# Substitutions in a nanobody against HipA

The target is the serine/threonine-protein kinase toxin HipA.

Target sequence: MKTAYVYMHDYFAGILTETDDGYVFSYDPDYLKSENAEPVSLTLPLLDKTYKSKVLFPFFDGLIPEGWLLDIVKKNWRYEYDIRDRMSLLMVCCKDCIGAVSIQADKKEADEVYK

Starting nanobody, numbered sequentially along the chain: QVQLQESGGGLVAAGGSLRLSCAASGNISNIYATGWYRQAPGKERELVASIYSDGSTYYADSVKGRFTISRDNAKNTVYLAMASLKPEDTAVYYCAAYKADSSGNEIDIDDLDVYWGQGTQVTVSS

In silico complex, binder last:
Amino acid sequence: MKTAYVYMHDYFAGILTETDDGYVFSYDPDYLKSENAEPVSLTLPLLDKTYKSKVLFPFFDGLIPEGWLLDIVKKNWRYEYDIRDRMSLLMVCCKDCIGAVSIQADKKEADEVYK
Amino acid sequence: QVQLQESGGGLVAAGGSLRLSCAASGNISNIYATGWYRQAPGKERELVASIYSDGSTYYADSVKGRFTISRDNAKNTVYLAMASLKPEDTAVYYCAAYKADSSGNEIDIDDLDVYWGQGTQVTVSS
Repeated sequence: MKTAYVYMHDYFAGILTETDDGYVFSYDPDYLKSENAEPVSLTLPLLDKTYKSKVLFPFFDGLIPEGWLLDIVKKNWRYEYDIRDRMSLLMVCCKDCIGAVSIQADKKEADEVYK
Repeated sequence: QVQLQESGGGLVAAGGSLRLSCAASGNISNIYATGWYRQAPGKERELVASIYSDGSTYYADSVKGRFTISRDNAKNTVYLAMASLKPEDTAVYYCAAYKADSSGNEIDIDDLDVYWGQGTQVTVSS
């Protein structure tokens, strides 16, 4: 079971979890109360609900680099990867992803940066 | 399977008000969110406001304090009350409904459907 901490504009927004049955995403309750909260995706609105999917949610899957960009990441990180392990690729590749979203594997380290 | 009909657009002077309506019909069960989007010429469609199944709301920064989204469940209609309108608010406004299977506190997006209305023009003159 893998857990990724999702940040929007350097604010902790929610948790993405890979389980045996697929993927689960939930917004942090404090984020939902925030005056400036933005949904991470148009298909994942700001609800105090648990979103589930059998495949990695399209928004998050779309953050993973493809082709030669992924080869550059592989070389730079000396990472041996399984292209089918989308969650691990997301957590390795997307610390500073496109747009306002970043993906962190360690909440304690991320909280120290974003406090 | 879900039809959305927007109405209430038109021409209005800056500082004026309009109320948009989005009437939903068809198989409207399991709609967990309804939103108003707008698209100005040459721009991407942007979320303006949304209302969720628990009654909570979201507003884009550009419209906070001027626009109010609300829902009348008896009429299956979502409204966008727009006040203090500016020329920058000129756009085609679209209603969108998000439908997915839900159970308890979970929303299963494997079969997520998003339904769009045809849009209603709002023009704010200087």

All structures here are computer models, and the effects on binding are predicted from them, not measured.

## E106->D + D110->E

What happens when two acidic residues in the nanobody's CDR3 trade lengths?

Prediction: The mutant ranks worse than the starting design, which remains the reference. In that design, E106 touches target T50 and forms a salt bridge with K52, while D110 hydrogen-bonds to target S53 and the backbone of K54. The mutant cannot be placed reliably on the target. Side-chain reach may matter even when charge is conserved, but neither substitution can be singled out.

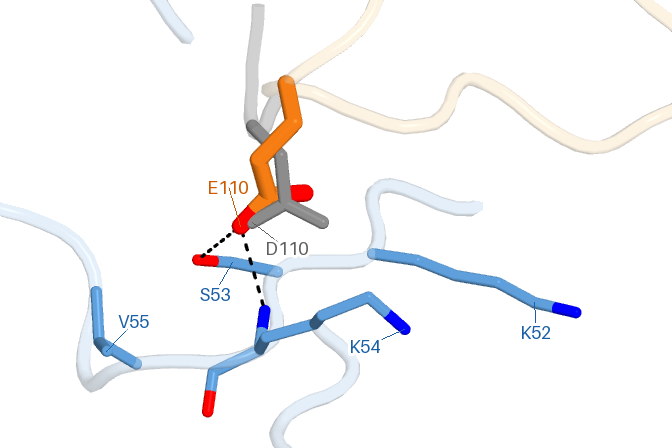
D110->E near target K52, S53, K54 and V55, with the old side chain in gray, the new one in orange and target residues in blue. These views use one predicted model apiece and draw its polar contacts as dashes; some don't hold up in repeat predictions, and the text doesn't count them.

## D108->Y

How does an aromatic ring compare with an acid at CDR3 position 108?

Prediction: The substitution is predicted to be beneficial. Both residues lie against target K52, and the aspartate forms no salt bridge with it despite the opposite charge. A ring plausibly gives the long lysine side chain a broader surface to rest on. This mutant becomes the reference.

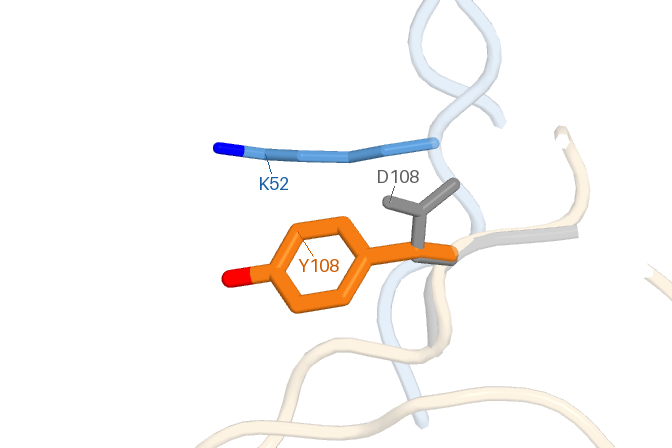
D108->Y beside target K52.

## Y52->N + S56->K

What do an amide and a lysine bring to CDR2?

Prediction: The pair is predicted to bind better. Nanobody Y52 rests against target P45 and L47; the smaller asparagine keeps the L47 contact and adds a hydrogen bond to the backbone of L46. Nanobody S56 only grazes target L46 and L47, and lysine just brushes L46. The new hydrogen bond is a plausible source of the gain, though the substitutions are not tested separately. Both are carried forward.

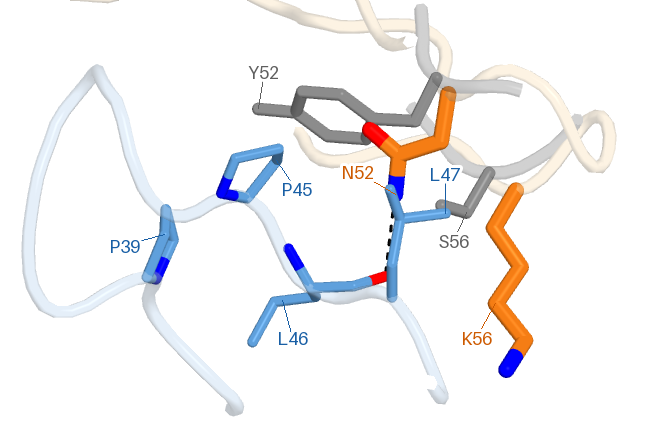
Y52->N + S56->K near target P39, P45, L46 and L47.

## D54->K

What follows from reversing the charge at CDR2 position 54?

Prediction: The mutant is predicted to bind much more weakly. Nanobody D54 contacts target L47. Lysine keeps that contact and also reaches target D48, forming a salt bridge, so the contacts do not explain the loss. An added charge pair does not guarantee a better design, and D54 stays.

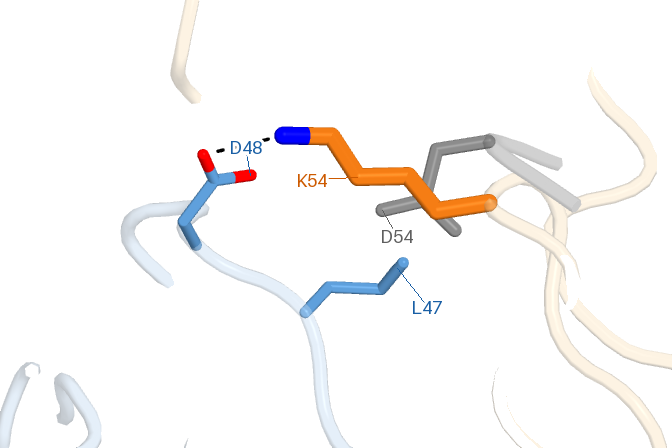
D54->K with target L47 and D48.

## Y98->H + D110->E

How does CDR3 respond to a smaller ring at 98 and a longer acid at 110?

Prediction: This mutant ranks far worse and is set aside. Nanobody Y98 lies against target L42 and T43, whereas histidine only skims L42. E110 preserves the aspartate's hydrogen bonds to target S53 and K54. Elsewhere, nanobody I109 trades target Y51 for S53, D54 loses target L47, and N105 loses target K49. Looser packing across the interface may account for the drop, with either substitution contributing.

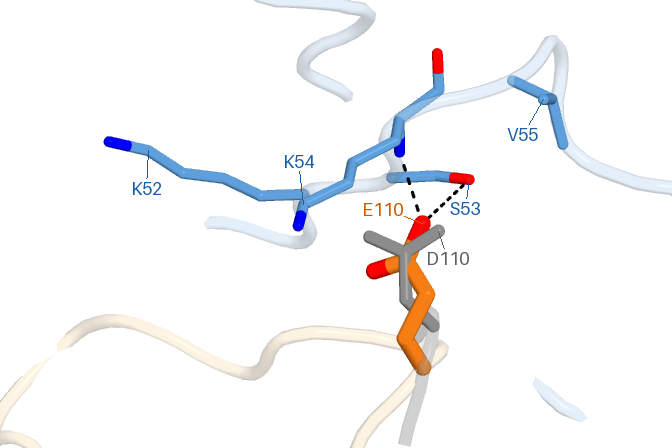
D110->E alongside target K52, S53, K54 and V55.

## Y108->D + D110->E

What if aspartate returns to position 108 while the acid at 110 lengthens?

Prediction: The result is a much poorer predicted binder, so the reference stands. D108 still touches target K52, but without the ring. E110 loses the hydrogen bond to target S53, keeps the one to the K54 backbone and adds one to the V55 backbone. Nanobody E106 shifts its packing from target K52 to T50. The loss agrees with the earlier preference for tyrosine at 108, although E110 may share responsibility.

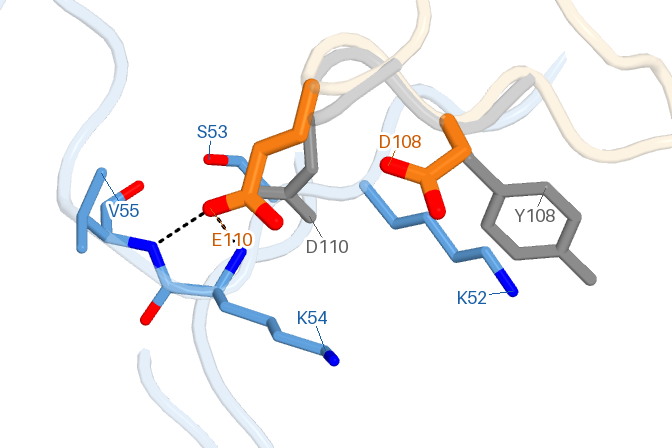
Y108->D + D110->E near target K52, S53, K54 and V55.

## Y98->W

How does a larger ring fare at CDR3 position 98?

Prediction: Tryptophan is predicted to be deleterious. It contacts target L42 and T43 as tyrosine does, and adds a hydrogen bond to the L42 backbone. These contacts offer no reason for the decline. Taken with the histidine mutant, the result suggests that tyrosine is the best fit of the rings tried, and Y98 is retained.

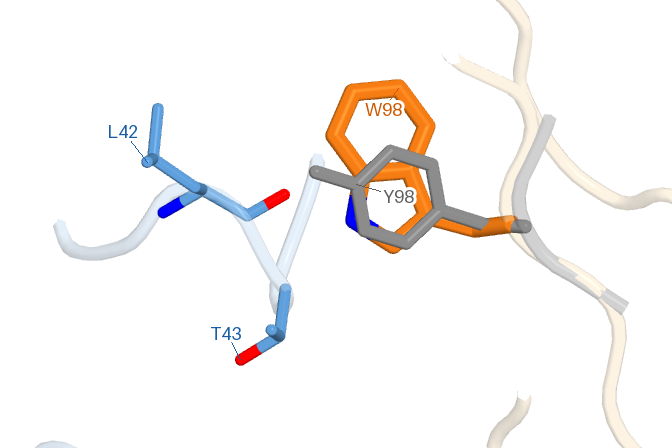
Y98->W against target L42 and T43.

## G104->L

What does a hydrophobic side chain do in place of this CDR3 glycine?

Prediction: The substitution is predicted to be neutral. Nanobody G104 is only marginally in contact with target K49. With leucine, the backbone at 104 hydrogen-bonds to K49, while neighboring N105 stops resting against that lysine. The gain and loss may offset each other, and the reference is unchanged.

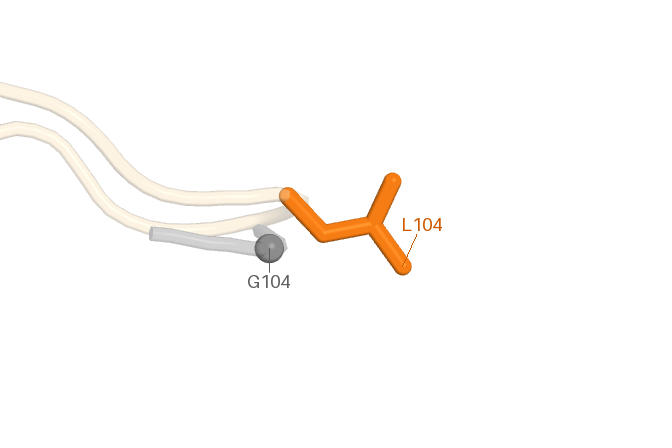
G104->L in close-up, with no target residue near enough to be drawn.

## G104->R

And what about a positive charge at the same position?

Prediction: This mutant ranks about the same as the reference. Arginine, like glycine, only grazes target K49. Nanobody N105 again loses its contact with K49, and nanobody N52 gains one with target P45. Since such different side chains make little difference, position 104 probably sits at the fringe of the interface. Glycine stays.

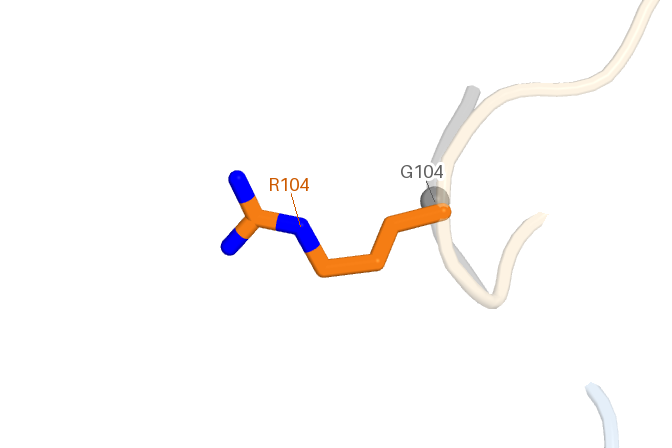
G104->R in close-up, with no target residue within drawing range.

## I107->Q

What is the effect of a polar side chain at CDR3 position 107?

Prediction: The mutant is predicted to bind far worse and is dropped. Nanobody I107 nestles against target K49 and Y51, and its backbone hydrogen-bonds to those of T50 and K52, pairing CDR3 with a target strand. With glutamine, no dependable binding arrangement emerges. A compact, branched hydrophobic residue likely helps hold this pairing, since isoleucine suits both a strand conformation and an aromatic neighbor.

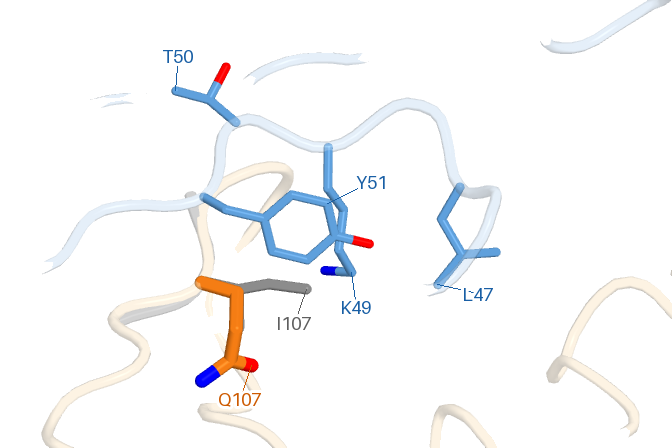
I107->Q among target L47, K49, T50 and Y51.

## N52->F + D54->R

How does CDR2 take to a phenyl ring and an arginine together?

Prediction: The pair ranks far worse, and neither substitution is kept. In the reference, nanobody N52 and D54 both touch target L47, and N52 hydrogen-bonds to the L46 backbone. The mutant's position on the target is uncertain. Phenylalanine cannot make that side-chain hydrogen bond, and arginine repeats the charge reversal that fared badly with lysine, so either could contribute.

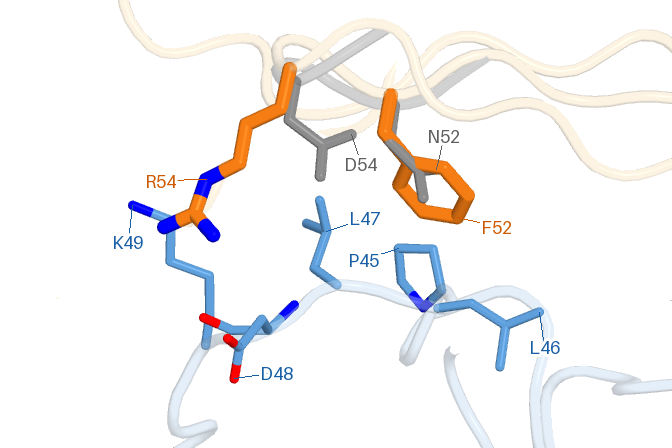
N52->F + D54->R, laid onto the reference pose, near target P45, L46, L47, D48 and K49.

## N105->E

What changes when CDR3 position 105 carries a negative charge?

Prediction: No real change in binding is predicted. Nanobody N105 leans on target K49, and glutamate replaces that contact with a salt bridge. Both keep the backbone hydrogen bond to target T50. A charge pair exposed to water often yields little net benefit, which may be the case here. The reference keeps N105.

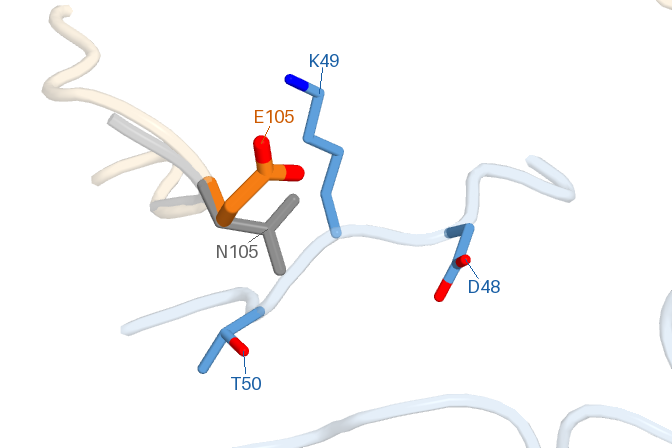
N105->E beside target D48, K49 and T50.

## Y58->G + E106->R

What comes of removing a CDR2 side chain while reversing a CDR3 charge?

Prediction: Much weaker binding is predicted, and the reference holds. Nanobody Y58 covers target E38 and P39, while glycine makes no lasting contact. R106 still touches target K52, but puts a positive charge beside it where E106 forms a salt bridge. The nanobody also shifts on the target. Lost packing and charge repulsion are both plausible causes.

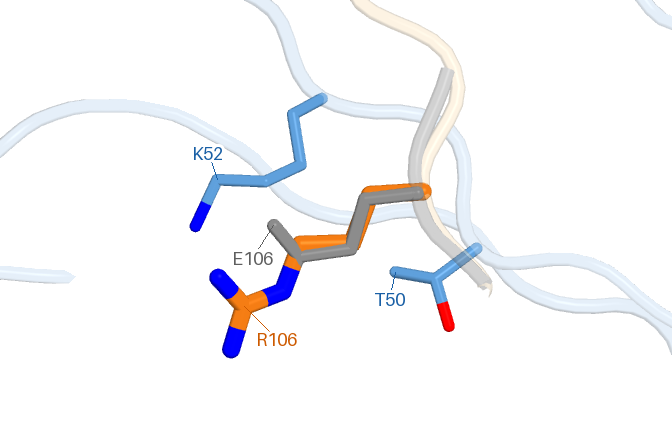
E106->R near target T50 and K52.

## Y58->L + Y108->F

What happens when tyrosines in CDR2 and CDR3 give way to purely hydrophobic residues?

Prediction: The mutant is a better predicted binder and becomes the reference. Nanobody L58 keeps the contact with target P39 and gives up the one with E38. F108 lies against target K52 just as tyrosine does. Neither hydroxyl appears necessary, and leucine is a natural partner for proline's nonpolar ring, but the gain cannot be assigned to one substitution.

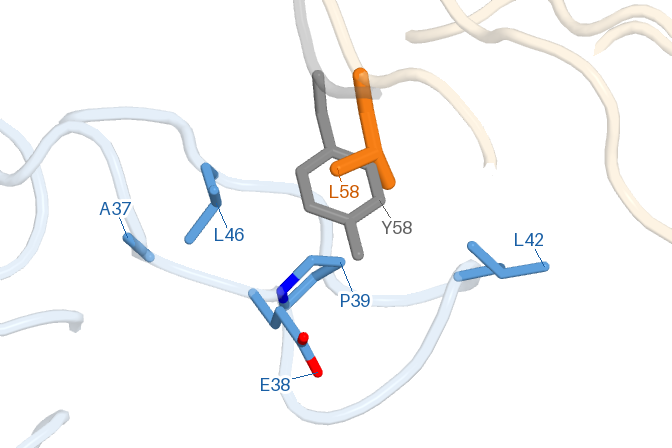
Y58->L near target A37, E38, P39, L42 and L46.

## N105->Y + D110->W

How do aromatic residues fare at both ends of the CDR3 stretch that follows the target strand?

Prediction: The combination is predicted to be strongly deleterious and is not adopted. Nanobody N105 touches target K49 and pairs with the T50 backbone, while D110 hydrogen-bonds to target S53 and the K54 backbone. The mutant settles into no convincing binding mode. Tryptophan lacks the acid's hydrogen-bond acceptors, and either ring might crowd the strand pairing.

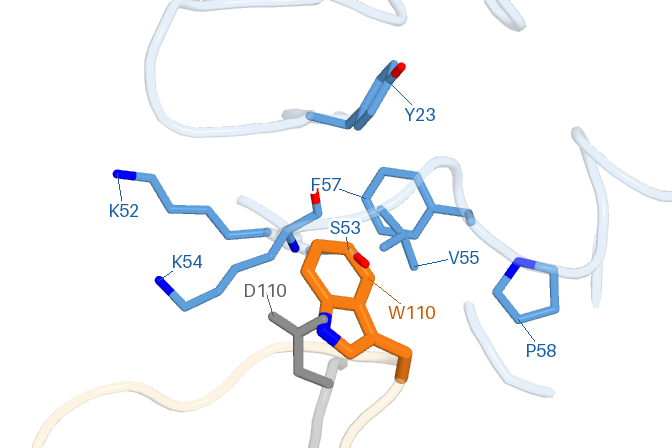
N105->Y + D110->W, laid onto the reference pose and shown at D110->W, near target Y23, S53, K54, V55 and F57.

## F108->G

What if CDR3 position 108 has no side chain at all?

Prediction: The mutant ranks far worse, so F108 stays. The ring that rests on target K52 is gone, and the complex can no longer be modelled with confidence. Glycine may also make the paired stretch too flexible. Together with the aspartate and tyrosine results, this points to a preference for an aromatic residue here.

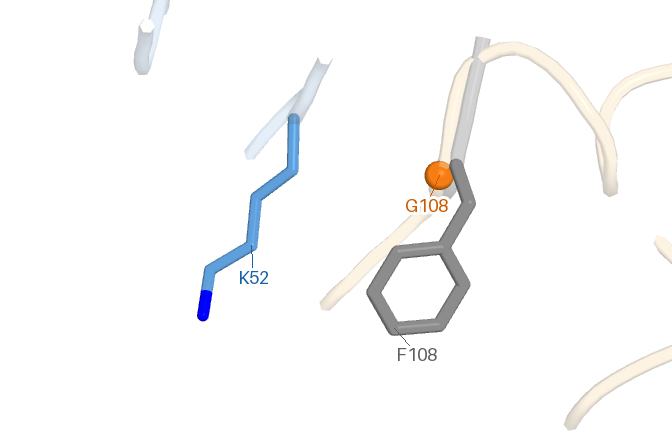
F108->G next to target K52.

## E106->L + I107->W

How does added hydrophobic bulk affect the middle of the paired CDR3 stretch?

Prediction: This mutant is predicted to bind much more weakly and is not carried forward. In the reference, nanobody E106 forms a salt bridge with target K52, and I107 fits against target K49 and Y51 amid the backbone pairing. No trustworthy placement is found for the mutant. Leucine cannot form the salt bridge, and tryptophan may be too large for isoleucine's site, but their effects cannot be separated.

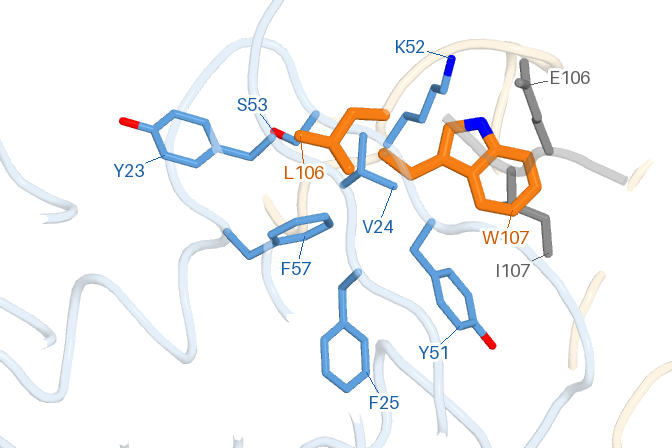
E106->L + I107->W, laid onto the reference pose, near target Y23, F25, Y51, K52, S53 and F57.

## The final design

The best design carries Y52->N + S56->K + Y58->L + D108->F. It ranks far better than the start, and its interface is predicted with moderate confidence.

Final sequence: QVQLQESGGGLVAAGGSLRLSCAASGNISNIYATGWYRQAPGKERELVASINSDGKTLYADSVKGRFTISRDNAKNTVYLAMASLKPEDTAVYYCAAYKADSSGNEIFIDDLDVYWGQGTQVTVSS

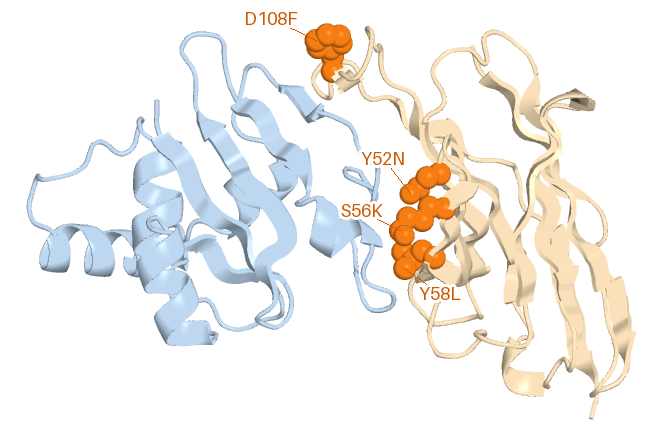
The whole final complex, with HipA in pale blue, the nanobody in pale orange and the side chains that differ from the start as orange spheres.

## What does HipA want from a binder?

The predictions favor a CDR3 that pairs backbone to backbone with target T50 and K52, through nanobody positions 105, 107 and 109. Along this stretch they favor isoleucine at 107 against target Y51 and an aromatic ring at 108 against K52. Nanobody I109, never varied, contacts target L44, Y51 and F57. E106 and D110 look worth keeping for their polar bonds: every mutant that alters either ranks worse, although each carries a second substitution. Position 104 tolerates leucine or arginine, and 105 tolerates glutamate.

On the neighboring target loop, the favored CDR2 has N52 hydrogen-bonded to the L46 backbone, D54 beside L47, and L58 on P39. In the final model, nanobody K56 touches target L46 and hydrogen-bonds to the backbone of target L32. Tyrosine is preferred at 98, against target T43. The unvaried nanobody residues Y32, Y37, L47 and L112 add contacts with target L42, T43, P45 and L47.

The predictions argue against a positive charge at nanobody position 54, glutamine at 107, glycine or aspartate at 108, and tryptophan at 98. They also give no reason to add a salt bridge or hydrogen bond for its own sake, since several mutants gain one without ranking better.